# Designing a nanobody against a DUF1492 domain-containing protein

The target is a DUF1492 domain-containing protein from Eubacteriales: MESAILDIIELENEISKDVVELVALKKEIVEVIKQVGNTEYQTLLEERYLCFITWEQIAVDMGYELRYIHKLHGKALEEVKVPASYEGGHEMT

The starting nanobody, numbered sequentially along its chain, is: EVQLVESGGGLVQAGDSLRLSCTASGRTSALLTAAWFRQAPGKEREFVSVILRIGRRTDYADSVRGRFSISADSAKNTVYLQMNSLKPEDTAVYYCAVVLELILGGDEVRRNVDHWGQGTQVTVSS

The predicted pose of the binder on its target:
């Protein structure tokens, strides 16, 4: 009984850590997208990476052919700036 | 058009270290999500490591975890693979790969490679 209670507490701690990490990642993505000055690029990045919309539906939403959406995506990514503090990475567990 | 140039391969002995470099040209965004793959003779190309610059996330194949380390240098538009404690089974052609995505799940890297490098040979003798 005591061992099972400790296992449950440990699982709850792992879930809370994952939620904190996901919230931090979302905030970082929001900040990166906000720094992109072009409104059309921002809309595409928001739909894709914050709203999780498929490329096909983004094309419908924005009124473009799918091929052009992929081209626009590439251009949008060129406007993204990575802070210098991200030069290294942390291994995911 | 993105071009990827790998360097740093060579012939080494078991237990040695090597550092591979991959420099991108054409588009600086090419290194937001970058990966290393390898292919031994007669085998399929396999995932080695990935770095996602947004979120500061890295991942590794189990066979190299703890021995290999991936990193990036924005100023040089370069991604590195530090390979320590090399084994003969690490012998392969190592390929730099770029995924043109802001963020991606680790299990989606192979399906989403947009550009491959030419490869650099790593040979580990016993």
């Amino acid at each position: 009984m005591e061992s099972a209670i400790l296992d449950i507490i440990e699982l709850e701690n792992e879930i809370s850590k994952d939620v904190v990490e996901l919230v931090a990642l979302k905030k970082e993505i929001v900040e990166v997208i906000k720094q992109v000055g072009n409104t059309e690029y921002q809309t595409l990045l928001e739909e894709r990476y914050l709203c999780f919309i498929t490329w096909e539906q983004i094309a419908v939403d924005m009124g473009y052919e799918l091929r052009y959406i992929h081209k626009l995506h590439g251009k949008a990514l060129e406007e993204v700036k990575v802070p210098a503090s991200y030069e290294g990475g942390h291994e995911m567990t | 058009e993105v071009q990827l140039v790998e360097s740093g391969g060579g012939l080494v002995q078991a237990g040695d270290s090597l550092r591979l470099s991959c420099t991108a040209s054409g588009r600086t965004s090419a290194l937001l999500t970058a990966a290393w793959f390898r292919q031994a003779p007669g085998k399929e190309r396999e995932f080695v490591s990935v770095i996602l610059r947004i979120g500061r996330r890295t991942d590794y194949a189990d066979s190299v975890r703890g021995r290999f380390s991936i990193s990036a240098d924005s100023a040089k538009n370069t991604v590195y693979l530090q390979m320590n404690s090399l084994k003969p089974e690490d012998t392969a052609v190592y390929y730099c790969a770029v995924v043109l995505e802001l963020i991606l799940g680790g299990d989606e890297v192979r399906r989403n490679v947009d550009h491959w490098g030419q490869g650099t040979q790593v040979t580990v003798s016993s």

All structures and effects described here come from computation, with no experimental measurement.

## Round 1: T58H

What happens when histidine replaces threonine at position 58 of the binder's CDR2? The replacement is predicted to improve binding. T58 lies against the target's G89 and forms backbone hydrogen bonds with its H90 and M92. Histidine keeps these, adds contact with the target's Y86, H90 and E91, and hydrogen-bonds to Y86. A flat, polar ring probably suits this loop because it can both pack and bond. T58H becomes the reference, the design on which further replacements are made.

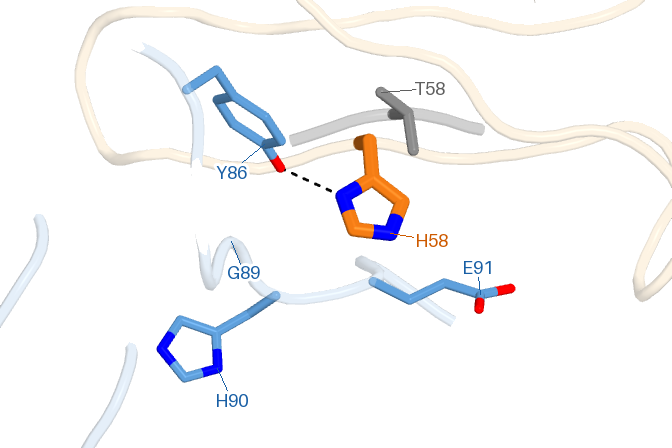
T58H beside target Y86, G89, H90 and E91, with the old side chain gray, the new one orange and target residues blue. In every panel, a dashed line is a polar contact in that particular model; the description keeps to bonds found in a majority of the models.

## Round 2: R56I

How does isoleucine fare in place of R56 in CDR2? R56I is inferior by the score. Both residues rest against the target's Y86 and pair with the backbone of its H90, but the hydrogen bond from the binder's backbone to Y86 is lost. A branched side chain may hold this stretch less favorably than flexible arginine, which stays.

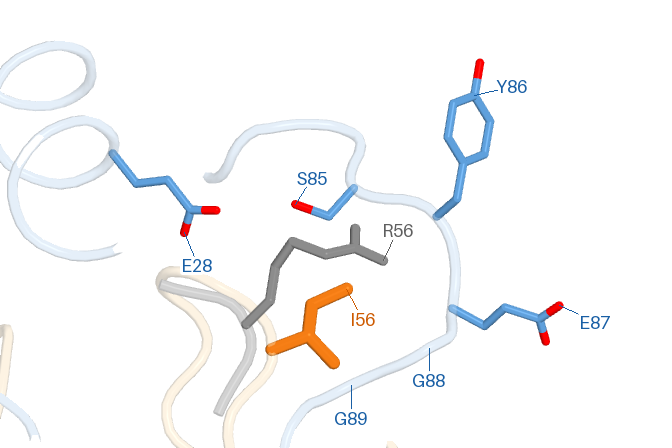
R56I with target E28 and the stretch from S85 to G89.

## Round 3: G55P

What does proline do at CDR2 position 55? G55P is predicted to improve binding. Glycine offers a backbone hydrogen bond to the target's E28. Proline gives that up but nestles against L25, E28 and I29 on the target helix, while the backbone of binder R56 now bonds to E28. The added nonpolar contact plausibly explains the gain, and P55 joins the reference.

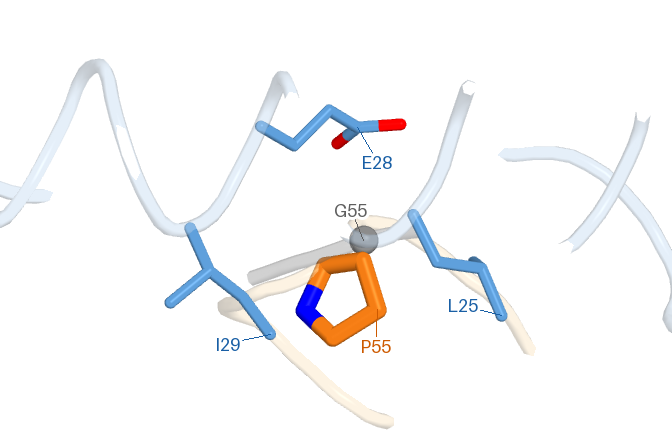
G55P beside target L25, E28 and I29.

## Round 4: E101P

And proline at position 101, in CDR3? E101P is predicted to impair binding severely. The glutamate makes a salt bridge with the target's R48 and a hydrogen bond with its W55. Proline's side chain can supply neither, and the variant cannot be placed reliably on the target. This arrangement of CDR3 may depend on those polar links, so the reference is unchanged.

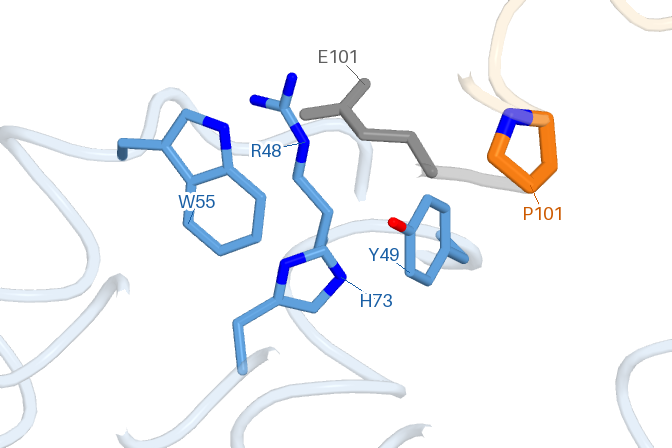
E101P, overlaid on the reference pose, near target R48, Y49, W55 and H73.

## Round 5: L102A

What follows from shortening L102 in CDR3 to alanine? By the score, L102A is far inferior. Leucine lies against the target's Y49 and L77, and its backbone hydrogen-bonds to Y49. With alanine, no dependable pose emerges, perhaps because a methyl group cannot span that hydrophobic surface. L102 is retained.

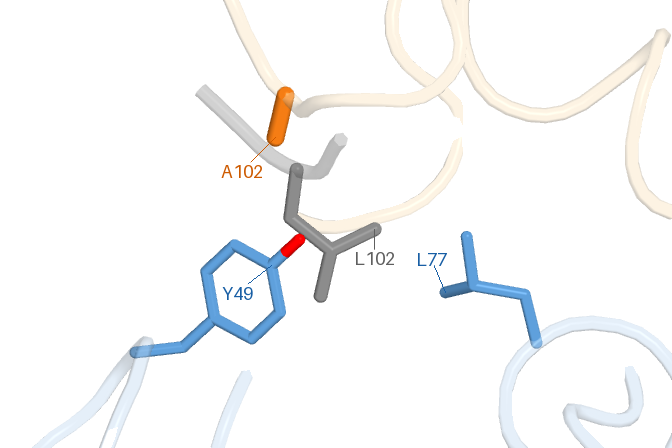
L102A near target Y49 and L77.

## Round 6: R27K/P55G/E101P

How does the binder respond to lysine at 27 in CDR1, glycine again at 55 and proline at 101, all at once? Together they are predicted to improve binding. K27, like the arginine before it, only grazes the target's E78. G55 trades proline's packing for its former backbone hydrogen bond to the target's E28. P101 leaves the target's R48 and W55 and settles against its I29 and Y49.

Neighboring residues shift too: binder L102 now lies among the target's L22, L25, K26, I29 and F52, and binder D114 engages R48 and W55. This rearrangement may explain why a proline that fares poorly in round 4 is accommodated here, though no single replacement can take the credit. All three enter the reference.

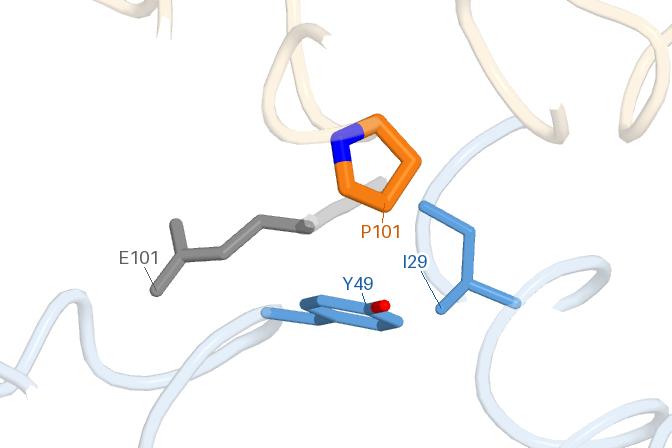
E101P beside target I29 and Y49, with the previous binder overlaid on the new pose.

## Round 7: I51S/I54W/R57Y

What is the joint effect of I51S, I54W and R57Y in CDR2? The set is far inferior by the score and yields no trustworthy pose. In the reference, I51 touches the target's Y86, I54 fits against its E28, I29 and V32, and R57 forms salt bridges with its E21 and E28. Lost nonpolar contact, added bulk and lost positive charge could each contribute. None of these replacements is kept.

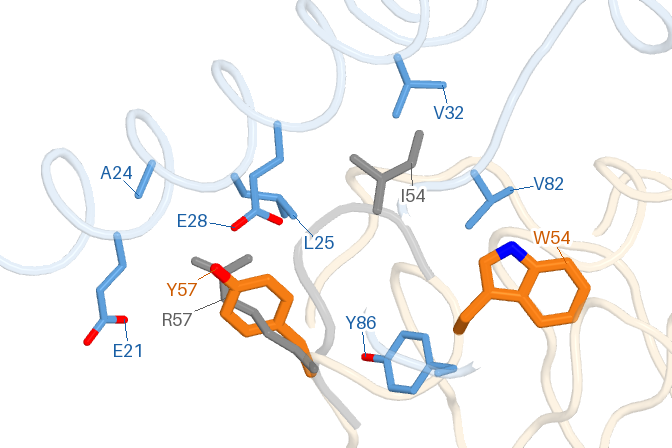
R57Y and I54W amid target E21, L25, E28, V32, V82 and Y86.

## Round 8: G55Y

What if CDR2 position 55 carries tyrosine? A large impairment of binding is predicted for G55Y, and its placement is uncertain. Glycine sits close enough to the target helix to hydrogen-bond to E28 through its backbone. Since both glycine and proline are accommodated in earlier rounds, the likely problem is too little room for an aromatic ring. G55 stays.

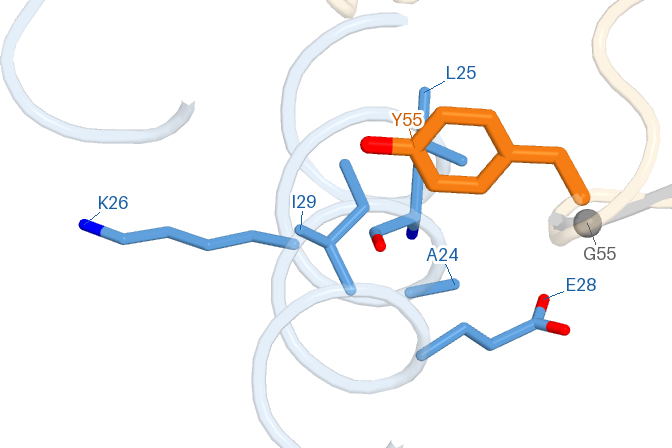
G55Y, overlaid on the reference pose, with target A24, L25, K26, E28 and I29.

## Round 9: I54L

Does it matter if I54 in CDR2 becomes its isomer, leucine? I54L scores as far inferior. Isoleucine fits against the target's E28, I29 and V32, whereas the leucine variant has no reliable pose. The two are equal in size and similarly hydrophobic, so the position of the branch may matter. The reference keeps I54.

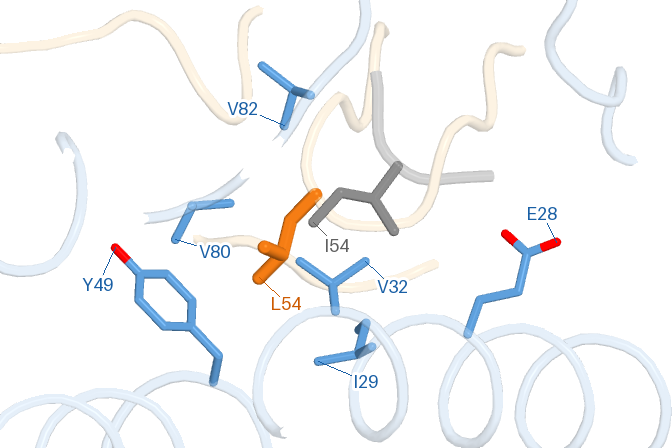
I54L among target E28, I29, V32, Y49, V80 and V82.

## Round 10: P101Y/G105L/N112D

How do P101Y, G105L and N112D act together in CDR3? They are predicted to impair binding greatly, leaving the complex poorly defined. P101 rests on the target's I29 and Y49, while G105 and N112 only brush its M92 and F52, respectively. Larger side chains or the new charge might disturb the loop, but their effects cannot be separated. The reference stands.

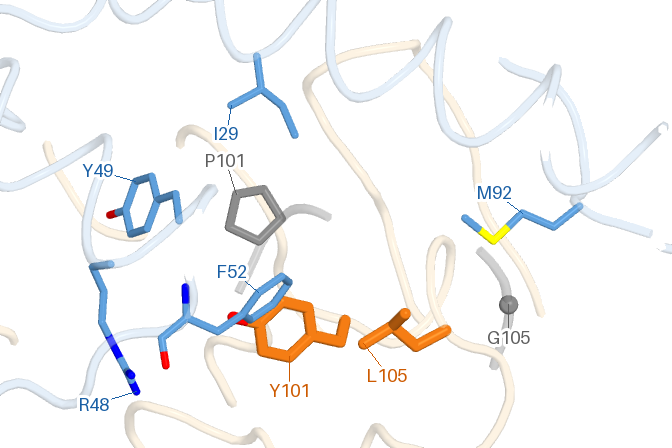
P101Y and G105L, overlaid on the reference pose, near target I29, R48, Y49, F52 and M92.

## Round 11: H58Q

How does glutamine compare with histidine at CDR2 position 58? It is far inferior by the score. H58 hydrogen-bonds to the target's Y86 and lies against Y86, H90 and E91, while the glutamine variant finds no convincing placement. Glutamine can also make hydrogen bonds, which suggests that histidine's compact ring matters as well as its polarity. H58 remains.

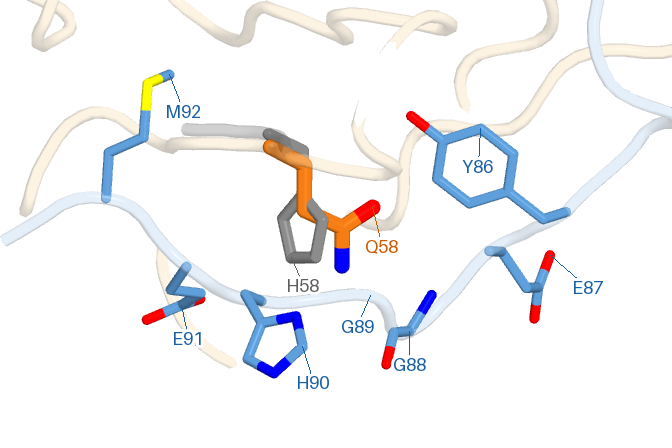
H58Q alongside the target loop from Y86 to M92.

## Round 12: I103V

What comes of trimming I103 in CDR3 to valine? I103V is predicted to impair binding. Isoleucine lightly touches the target's L25 and M92, and valine reaches only L25. Elsewhere, binder R56 loses its hydrogen bond to the backbone of target E87, and binder R57 loses contact with target H90. So faint a direct contact hardly explains the result, and the effect may be indirect. I103 is kept.

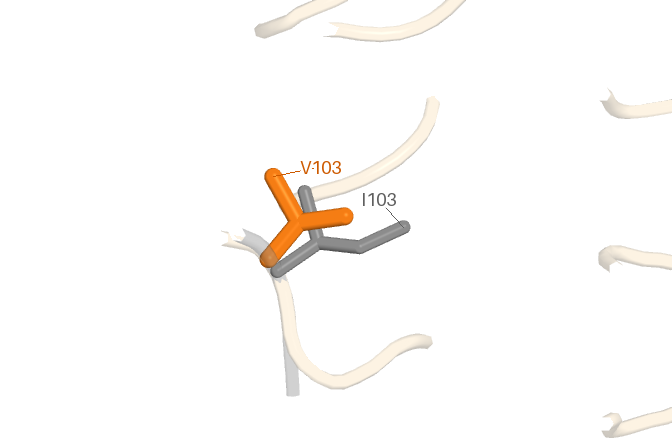
I103V, with no target residue close enough to be drawn.

## Round 13: R56G

What happens when CDR2 position 56 has no side chain? By the score, R56G is greatly inferior. Arginine lies along the target's Y86 and G88 and hydrogen-bonds with its Y86, E87 and H90. The glycine variant adopts a different pose, in which this residue merely skims the target's E21 and E91. Together with round 2, this suggests that arginine helps align CDR2 with the target loop. R56 stays.

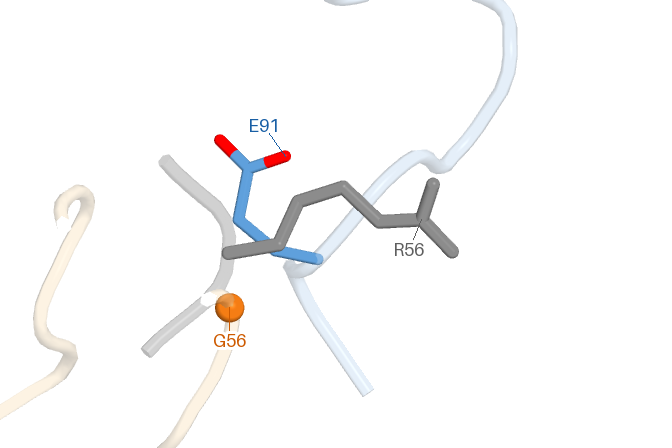
R56G near target E91, with the previous binder overlaid on the new pose.

## Round 14: I54F

How does an aromatic ring fare at CDR2 position 54? I54F is predicted to impair binding heavily. Isoleucine's fit against the target's E28, I29 and V32 gives way to an uncertain pose. Phenylalanine is hydrophobic too, but is probably too broad and rigid for this spot, and it is not adopted.

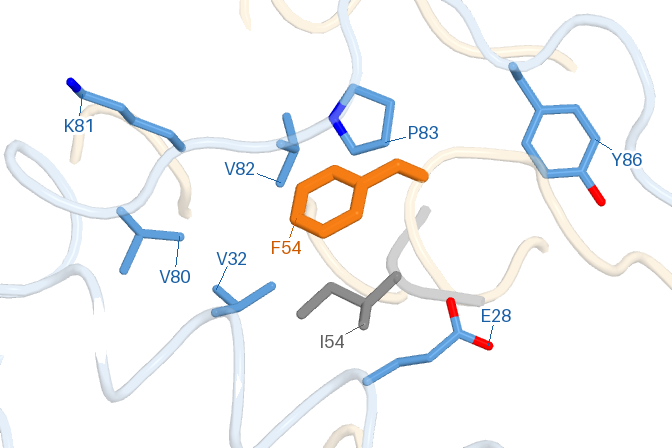
I54F, overlaid on the reference pose, near target E28, V32, V80, V82 and Y86.

## Round 15: I54V

And valine at the same position? I54V is also far inferior by the score, with no dependable placement. Valine keeps isoleucine's branch point but is a carbon shorter, so it may fail to fill the space by the target's I29 and V32. Taken with leucine and phenylalanine, it points to a need for both the right length and the right shape. I54 is retained.

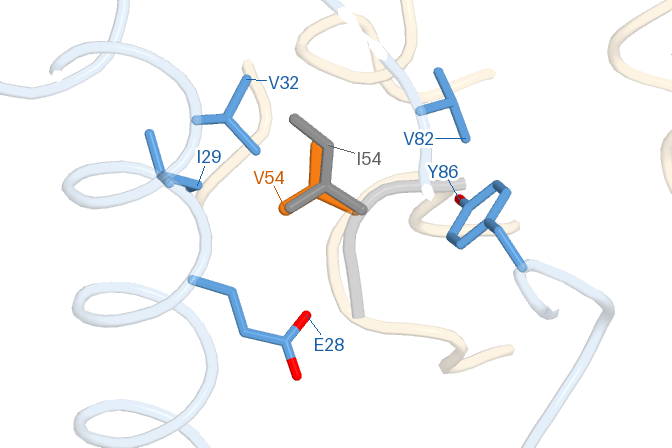
I54V among target E28, I29, V32, V82 and Y86.

## Round 16: T28L/H58A/G105E

What results from T28L, H58A and G105E, one in each CDR? Binding is predicted to be severely impaired, and the pose is unresolved. In the reference, binder T28 touches the target's L77, H58 engages its loop around Y86, and G105 grazes its M92. Losing the histidine ring is a plausible cause given round 11, but the other replacements may contribute. All three are dropped.

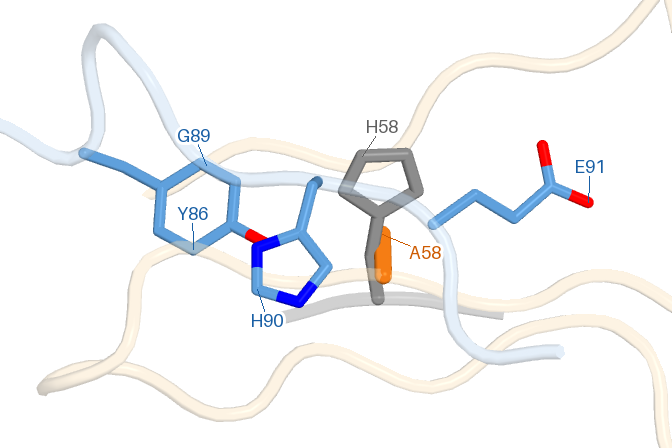
H58A, overlaid on the reference pose, beside target Y86, G89, H90 and E91.

## Round 17: I51V

What is the effect of valine in place of I51 in CDR2? The score rates I51V as inferior. Valine still touches the target's Y86, but the surrounding network shifts. Binder R56 loses its hydrogen bond to target E87, R57 its salt bridge to target E21, and H58 its backbone bond to Y86. New bonds from binder H58 to target G88 and from binder A72 to Y86 apparently do not compensate. I51 may help position its neighbors, and it stays.

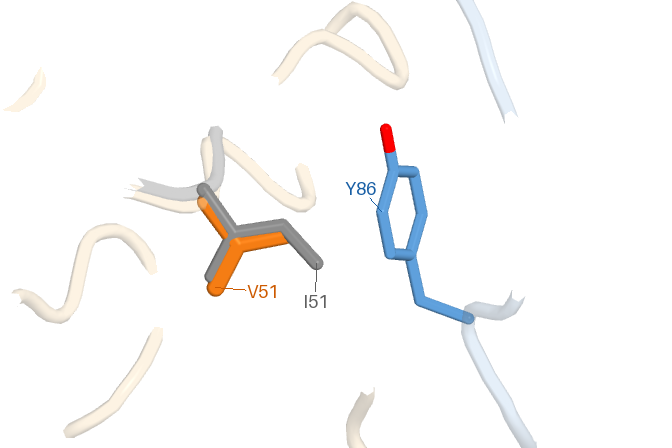
I51V next to target Y86.

## Round 18: R53V/H58L/L104Y

How does the binder fare with R53V and H58L in CDR2 plus L104Y in CDR3? This combination is predicted to impair binding greatly and gives no credible pose. R53 has only glancing contact with the target's V82 and P83, H58 bonds to its Y86, and L104 lies against its D18, E21 and L22. Leucine at 58 lacks side-chain hydrogen bonding, and tyrosine at 104 may crowd the helix, but neither is tested alone. The reference is unchanged.

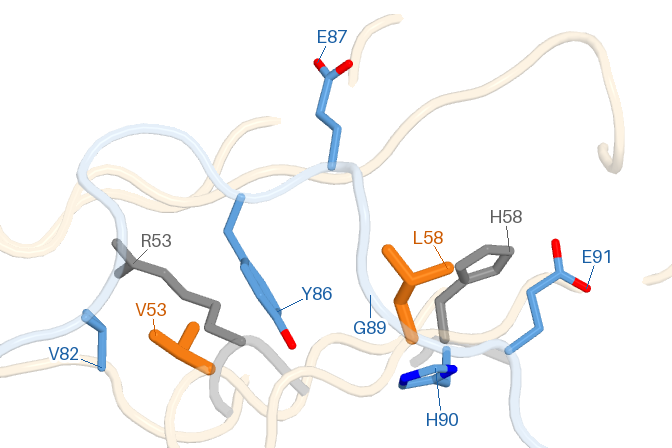
H58L and R53V near target V82, Y86, E87, G89, H90 and E91.

## The resulting design

The best design is the reference from round 6, which carries R27K/T58H/E101P. It is far superior to the start by the score, although its predicted interface is only moderately confident.

Its sequence is: EVQLVESGGGLVQAGDSLRLSCTASGKTSALLTAAWFRQAPGKEREFVSVILRIGRRHDYADSVRGRFSISADSAKNTVYLQMNSLKPEDTAVYYCAVVLPLILGGDEVRRNVDHWGQGTQVTVSS

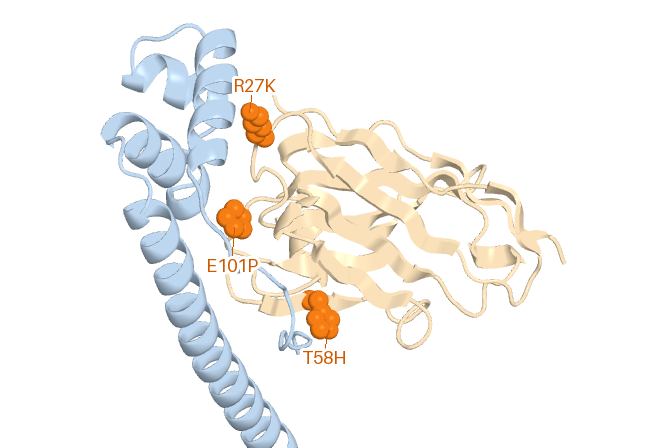
The final complex, with the target pale blue, the binder pale orange and side chains that differ from the start as orange spheres.

## What this target wants from a binder

The predictions favor a CDR2 that runs along the target's loop from Y86 to M92, pairing backbone to backbone. Binder position 58 does best with histidine's polar ring, 56 with arginine, and 51 with isoleucine against target Y86. Binder R57 supplies positive charge for the target's E21 and E28.

Against the target helix bearing L25, E28, I29 and V32, they favor precisely shaped side chains: isoleucine at binder position 54 and a compact residue at 55, glycine in the final design. In CDR3, the favored arrangement has leucine at 102 on the hydrophobic surface around the target's L22, L25, I29 and F52, isoleucine at 103, and D114 facing the target's R48. Proline at 101 is favored only together with the other round 6 replacements.

The changes to avoid, by these predictions, are aromatic bulk at binder positions 54 and 55, shortening the hydrophobic residues at 51, 54, 102 or 103, and giving up R56 or H58. Even conservative replacements such as I54L and I54V carry a large predicted cost.